# Substitutions in a minibinder against HscB

The target is the Fe-S protein assembly co-chaperone HscB from Rickettsiales.

Target sequence: MNYFKLLELEQKYDIAPSLLEQQYLNKQLTYHPDKAESEPMRGKYLEISMQLNDAYKILKDDYMRAEYMLKLSGQKFDDDTLKNKLSNSEIEEIIDEYELIDEIDQLPKLKEIQLAKNSDKLKLTKELTDCFSNNETAKALDLTVRLKYLTNLVRNIKLKIKHADSRDQ

Starting binder sequence: SLLRAALELAIEIFDDQEENGSPLGQSEVFEDFLEDVEDLAKDEGISVSFPYDADRPMSPEERAEMRAEAVEALREVEARERRR

A model of the two together, with the target as the first chain:
């Protein structure tokens, strides 16, 4: 089953989060197990409801949605694929960046880096929209690898900002 | 400055949404980005507010108001850079 088909959404990267949520909620109302008129139908509705949860979780997240669309196009997207797409020098640069950010304790500097990285992430998602629209799968794979890295990095920065705010109080 | 570049990017994206009408899967990313702009601007003493909600449709009027907020903040940043 294709998650876009399950939710009755057009298969594209640039979906409105409000439309995604609306389709998810409408489908959950339709297939709520309490609405089944028999025990076998209730079992089917429960399975569909679980599939709807999975579809919503995957399609809501910018990185997971890109990964899923690559899998639909026949691409393998796993740890081995990621390592094959990054050179050893690129891996070293990623590790060095994590270490540099880990050493920064100044809250204004962390906020500047967070904005810069979220700006980069935003530009990546715009490029991904174009790549998927033009069926540029190889480029979309490269951008999705970078999106995974940026998503993890921004999460780290957000956590560090929360710790810095707590210490200053 | 980073805040100047970020405000210019916000305006660019608001203009693209108006011209092309595309709802964006990057709307959650755009919400995070706008929050970061608000936070950095606050730390620099610049008032800007983006009541952006990725979970509901943005009206053309709301987009225009948020764009105007970004333009006003950008003018303040530019004025401060000229005073130095």
């Amino acid at each position: 089953m294709n998650y876009f088909k399950l939710l009755e959404l057009e298969q594209k990267y640039d979906i409105a989060p409000s439309l995604l949520e609306q389709q998810y909620l409408n489908k959950q109302l339709t297939y709520h197990p309490d609405k089944a008129e028999s025990e076998p139908m209730r079992g089917k509705y429960l399975e569909i409801s679980m599939q709807l949860n999975d579809a919503y979780k995957i399609l809501k997240d910018d990185y997971m949605r890109a990964e899923y669309m690559l899998k639909l196009s026949g691409q393998k997207f796993d740890d081995d694929t990621l390592k094959n797409k990054l050179s050893n020098s690129e891996i070293e640069e990623i590790i060095d960046e994590y270490e540099l950010i880990d050493e920064i304790d100044q809250l204004p500097k962390l906020k500047e880096i967070q904005l810069a990285k979220n700006s980069d992430k935003l530009k990546l998602t715009k490029e991904l929209t174009d790549c998927f629209s033009n069926n540029e799968t190889a480029k979309a794979l490269d951008l999705t690898v970078r999106l995974k890295y940026l998503t993890n990095l921004v999460r780290n920065i957000k956590l560090k900002i929360k710790h810095a705010d707590s210490r200053d109080q | 400055s980073l805040l100047r570049a970020a405000l210019e990017l916000a305006i660019e994206i608001f203009d693209d949404q108006e011209e092309n009408g595309s709802p964006l899967g990057q709307s959650e990313v755009f919400e995070d980005f706008l929050e970061d702009v608000e936070d950095l601007a606050k730390d620099e003493g610049i008032s800007v507010s983006f009541p952006y909600d990725a979970d509901r449709p943005m009206s053309p009027e709301e987009r225009a108001e948020m764009r105007a907020e970004a333009v006003e903040a950008l003018r303040e940043v530019e004025a401060r850079e000229r005073r130095r």

All structures, and all judgments of whether a change strengthens, weakens or preserves binding, are computed rather than measured.

Variant 1. Q26E+D36H is expected to hurt binding relative to the starting design. In binder helix 2, D36 hydrogen-bonds to target Q114 and N118; histidine still touches these residues and L115 but forms neither bond. In a binder loop, E26 gains contact with target P17, while binder E28 loses its salt bridge to target K60. The lost polar interactions are a plausible cause, though neither substitution is tested alone. The starting design remains the incumbent, the best design so far.

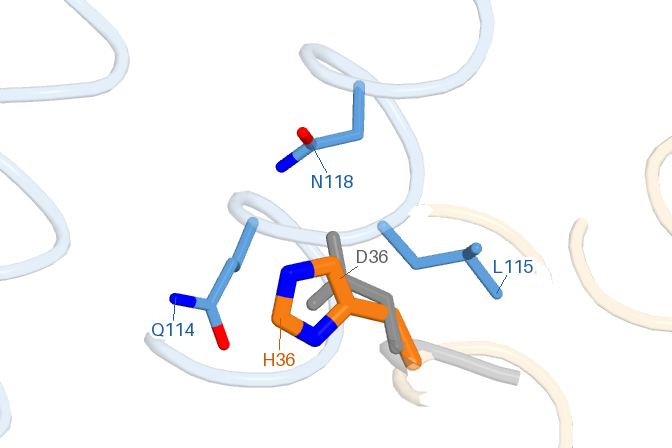
Binder D36H beside target Q114, L115 and N118, with the old side chain gray, the new one orange and target residues blue. Throughout, dashed lines are the polar contacts of just the one model drawn; the text counts only contacts that most of the models share.

Variant 2. With P23A+V29L, predicted binding is much stronger. Binder loop residue P23 only grazes target D14 and A16, whereas alanine settles against D14, I15 and A16 and makes a backbone hydrogen bond to D14. Replacing proline frees a backbone NH and loosens the chain, which may let the two loops meet. In helix 2, the longer L29 keeps target K121 and L122 and exchanges D62 for N118. Binder D16 gains a salt bridge to target K126, and binder D43 loses one to target K111. The credit cannot be divided, and both substitutions enter the incumbent.

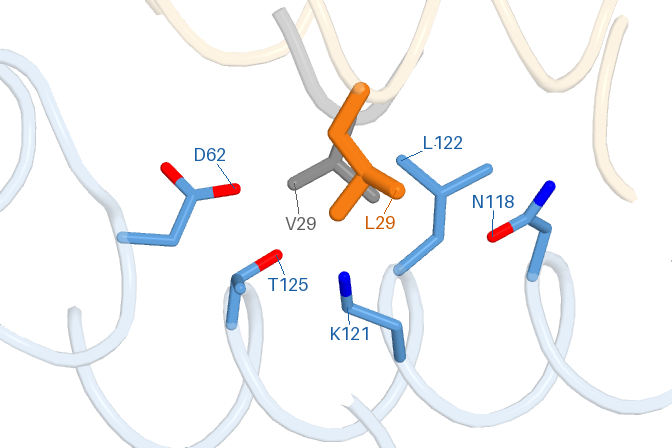
Binder V29L with target D62, N118, K121, L122 and T125.

Variant 3. L9V+D16T is predicted to be very damaging. Both positions lie in binder helix 1. L9 spans target S119, L122 and K123, but the shorter valine reaches only L122. T16 still touches target K126, yet lacks the charge for aspartate's salt bridge. Binder I13 and L24 also lose contact with target L122, suggesting that the packing loosens beyond the substituted sites. The incumbent stays.

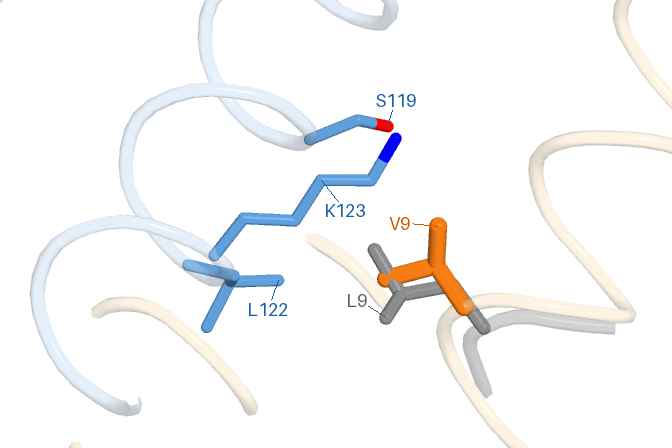
Binder L9V with target S119, L122 and K123.

Variant 4. R56L+S59T is predicted to be tolerated, with binding about the same. Binder loop residue R56 merely brushes target S18, and leucine has no lasting contact. Position 59, also in a loop, engages the target as neither serine nor threonine. There seems to be little at stake here, and the pair is not carried forward.

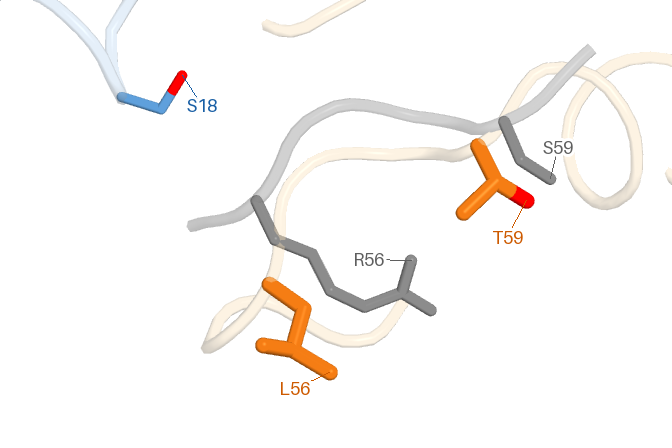
Binder R56L+S59T with target S18.

Variant 5. The predicted effect of S27R+F30Y is strongly negative. In the incumbent, loop residue S27 lightly touches target P17, and F30 in helix 2 rests on target L122. The variant cannot be placed reliably on the target, so its contacts are unknown. A long, charged arginine might crowd the loop, or tyrosine's hydroxyl might suit a nonpolar site poorly, but both ideas are conjecture. Neither substitution is kept.

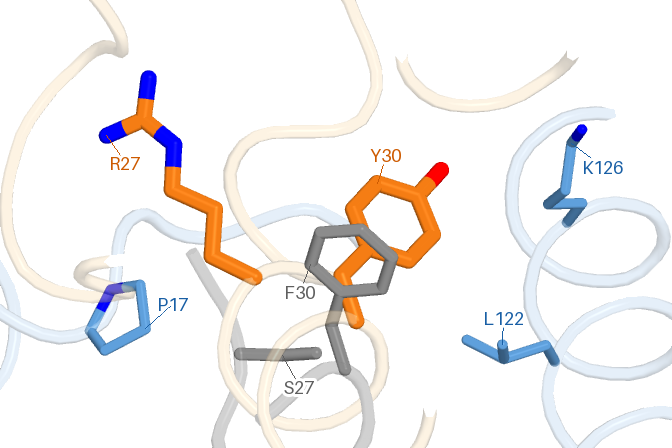
Binder S27R+F30Y with target P17, L122 and K126.

Variant 6. Q26D+E65R is expected to help binding. Binder Q26 skims target A16, P17 and S18, while the shorter aspartate sits against P17. Position 65, in binder helix 3, has no persistent target contact before or after, and binder L24 loses a backbone hydrogen bond to target D14. Aspartate may fit the loop better, but the contacts do not clearly explain the gain, and an indirect effect of R65 is possible. This variant becomes the incumbent.

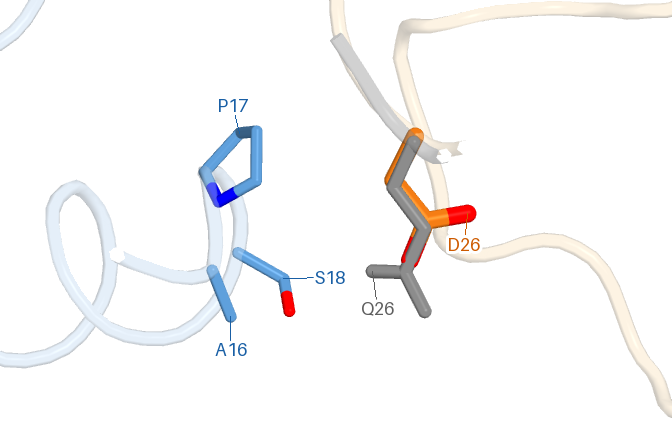
Binder Q26D with target A16, P17 and S18.

Variant 7. For R56L+R80Q, the predicted effect is neutral. Neither binder loop position 56 nor position 80 in helix 3 holds a contact with the target, with the old side chain or the new. These arginines and their positive charge therefore appear dispensable for binding. The incumbent is retained.

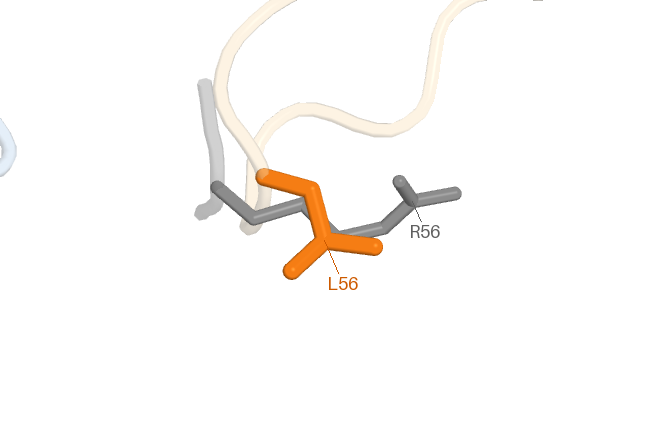
Binder R56L, with no target residue near enough to draw.

Variant 8. Predicted binding is weaker with A23N+D26W. In the binder loop, N23 preserves alanine's contacts and adds a hydrogen bond to the backbone of target D14, while W26 stays against target P17. Binder L24 regains its backbone bond to D14, and binder L29 picks up target N118 again. These added contacts do not explain the decline. Burying a polar amide or replacing a small acid with a bulky ring may carry a cost of its own. The pair is discarded.

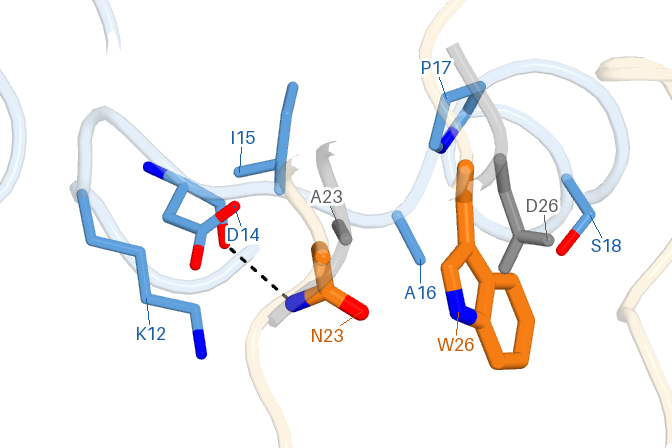
Binder A23N+D26W with target D14, I15, A16, P17 and neighboring residues.

Variant 9. Y52D+R56L leaves predicted binding essentially unchanged. Both are binder loop positions without sustained target contact in either design. Even exchanging an aromatic ring for an acid makes little difference, presumably because it happens outside the interface. The incumbent stands.

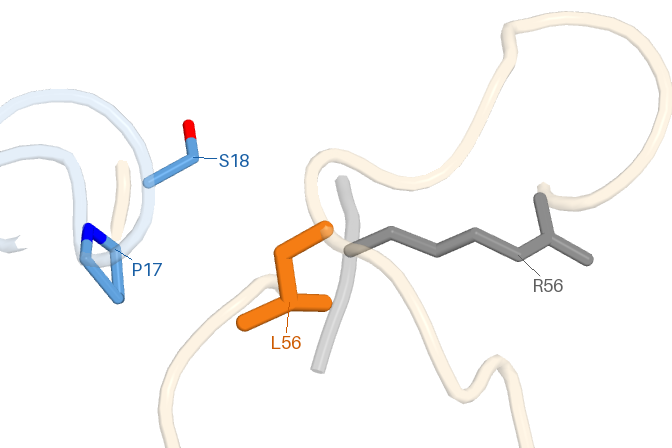
Binder R56L with target P17 and S18.

Variant 10. S27F+E28Y is expected to hurt binding badly. Binder S27 and E28 have only glancing contact with target P17 and K60, respectively. F27 now lies against target D14, I15 and P17, and Y28 in helix 2 also meets P17. Binder helix 1 meanwhile loses interactions: A6 with target L115, L9 with target L122, and the salt bridge from E12 to target K126. Binder D26 also comes near the like-charged target D62. The rings may gain local packing by shifting the binder out of its better position. Neither is adopted.

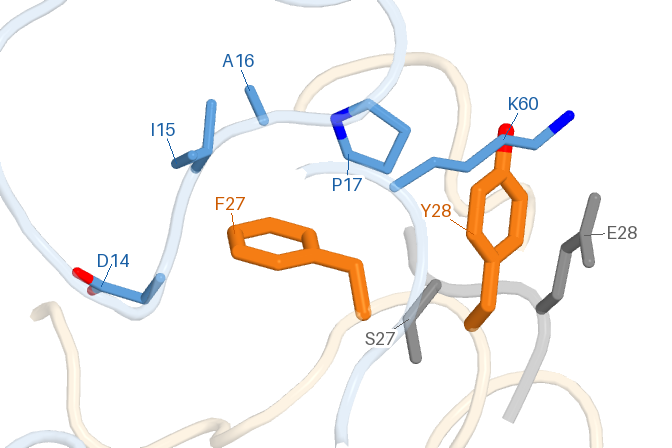
Binder S27F+E28Y with target D14, I15, A16, P17 and K60.

Variant 11. L29E+D39G has a negative predicted effect. Binder L29 lies against target K121 and L122, whereas glutamate leaves them and sits beside target D62, where the negative charges should repel. Farther along helix 2, glycine gives up D39's faint contact with target K111 and may make the helix less stable. Binder F30 also loses target L122, and binder D36 no longer packs against target Q114. Position 29 appears to prefer a nonpolar side chain, although glycine may share the blame. The incumbent is unchanged.

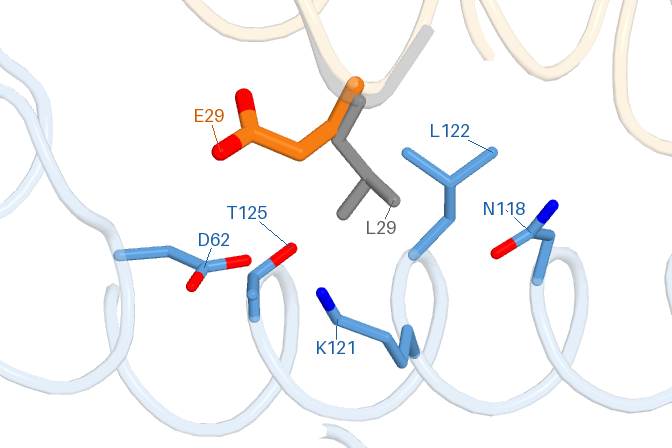
Binder L29E with target D62, N118, K121, L122 and T125.

Variant 12. With E12W+D26Y, predicted binding is far weaker. E12 in binder helix 1 forms a salt bridge with target K126; tryptophan touches that lysine but cannot balance its charge. Binder Y26 contacts target P17, as aspartate does. New hydrogen bonds from binder S22 and the L24 backbone to target D14 evidently do not compensate. The lost charge pair is a likely contributor, and a ring at 26 may be another, as in variant 8. Both substitutions are dropped.

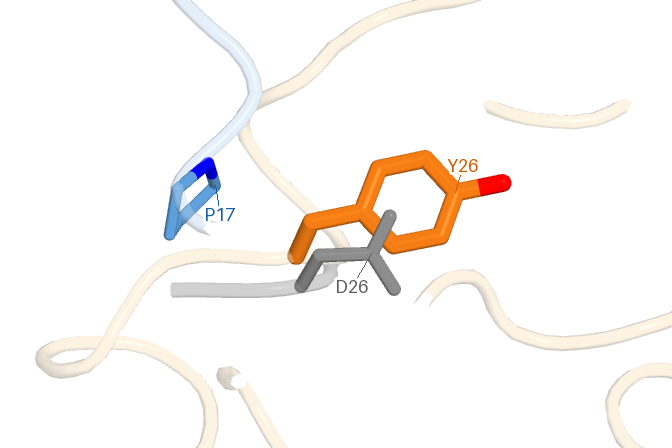
Binder D26Y with target P17.

Variant 13. L9R+E28D is predicted to be highly damaging. Binder L9 fits against target S119, L122 and K123, but arginine leaves L122 and scarcely reaches the others. Binder D28 gains a salt bridge to target K60, while binder L24 loses contact with target K126. Together with variant 3, this suggests that leucine's fit at position 9 matters, and that a new salt bridge elsewhere does not replace it. The incumbent holds.

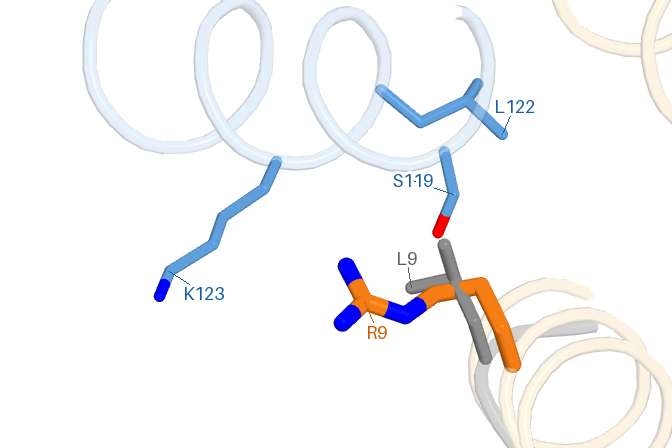
Binder L9R with target S119, L122 and K123.

Variant 14. For E28I+F30L, the predicted effect is large and negative. In the incumbent's helix 2, E28 just reaches target K60 and F30 leans on target L122. No dependable bound arrangement emerges for the variant, so there are no new contacts to interpret. Variant 5 also replaces F30 and fares similarly, which hints that phenylalanine's shape is important, but each case includes a second substitution. The pair is set aside.

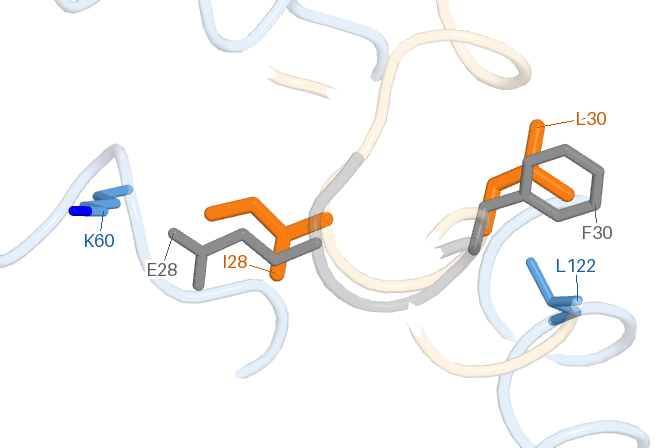
Binder E28I+F30L with target K60 and L122.

Variant 15. A23Y+L40W is expected to hurt binding severely. Binder A23 nestles against the target loop from D14 to A16, and L40 in helix 2 contacts target L115. The variant's placement is too uncertain to assign contacts. Each substitution puts a much larger side chain where a smaller one already meets the target, so crowding is a reasonable guess. The incumbent keeps A23 and L40.

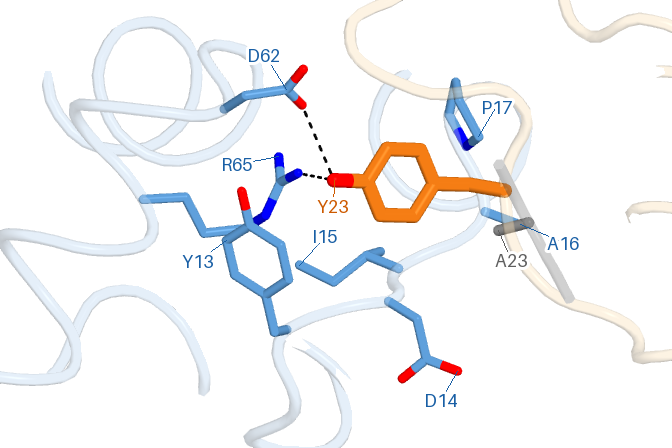
Binder A23Y with target Y13 through P17, D62 and R65.

Variant 16. S59T+R84Q is predicted to be tolerated, without a clear gain or loss. Binder loop position 59 and the C-terminal position 84 have no stable contact with the target before or after, which fits the neutral result. Neither substitution is taken up.

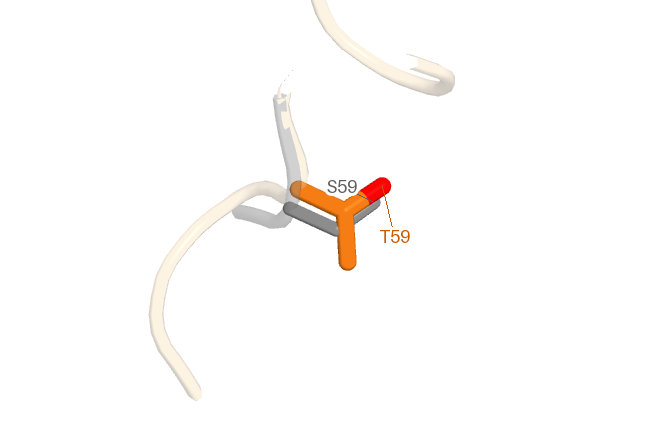
Binder S59T, with no target residue close enough to show.

Variant 17. F33Y+D36N makes predicted binding weaker. In binder helix 2, Y33 retains phenylalanine's contacts with target L115, S119 and L122 and adds N118. Binder N36 preserves the hydrogen bonds to target Q114 and N118. The contacts thus offer no clear explanation. Tyrosine's hydroxyl may be costly to bury, or a neutral amide may accept hydrogen bonds less strongly than aspartate. The incumbent remains in place.

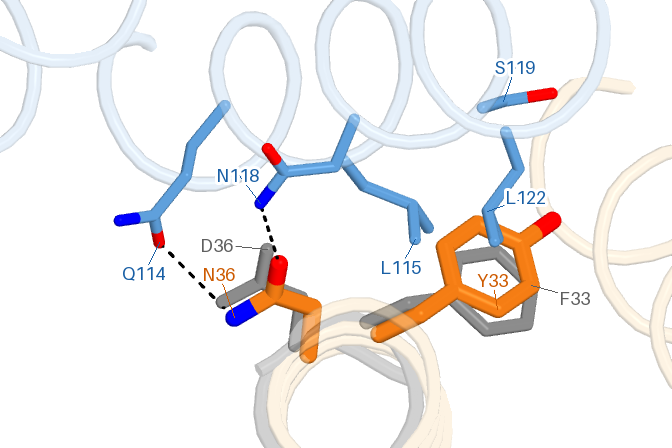
Binder F33Y+D36N with target Q114, L115, N118, S119 and L122.

The best design overall carries P23A+Q26D+V29L+E65R, from variants 2 and 6. Its predicted binding is much stronger than that of the starting design, and its interface is modelled with confidence.

Final binder sequence: SLLRAALELAIEIFDDQEENGSALGDSELFEDFLEDVEDLAKDEGISVSFPYDADRPMSPEERARMRAEAVEALREVEARERRR

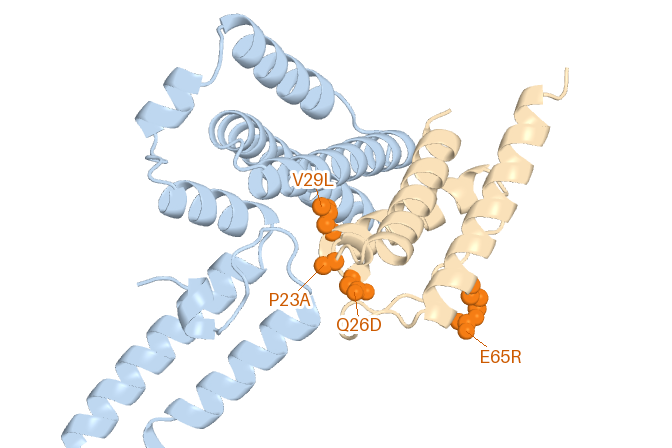
The whole final complex, with the target pale blue, the binder pale orange and the side chains of P23A+Q26D+V29L+E65R as orange spheres.

The predictions favor a binder that lays a nonpolar face along the target helix bearing L115 and L122. Binder L2, A6, F33, V37 and L40 cover target L115, while binder L9, I13, L24, L29, F30 and F33 gather around target L122. Among the side chains tried, the preferred designs have leucine at 9, 29 and 40 and phenylalanine at 30 and 33. Acidic residues border this face: binder E12 and D16 pair with target K126, binder D32 pairs with target K158, and binder D36 hydrogen-bonds to target Q114 and N118. Against target D14 to P17, the predictions favor small binder loop residues, namely alanine at 23, aspartate at 26 and serine at 27.

The predictions argue against bulky side chains in that loop, shortening or charging L9, placing an acid at 29 near target D62, adding hydroxyls to the interface phenylalanines, and removing the acids at 12, 16 or 36. Extra contacts alone do not ensure stronger predicted binding, and the substitutions tried at binder 52, 56, 59, 80 and 84 make little difference. Because every variant changes two positions, each single-residue preference remains an inference.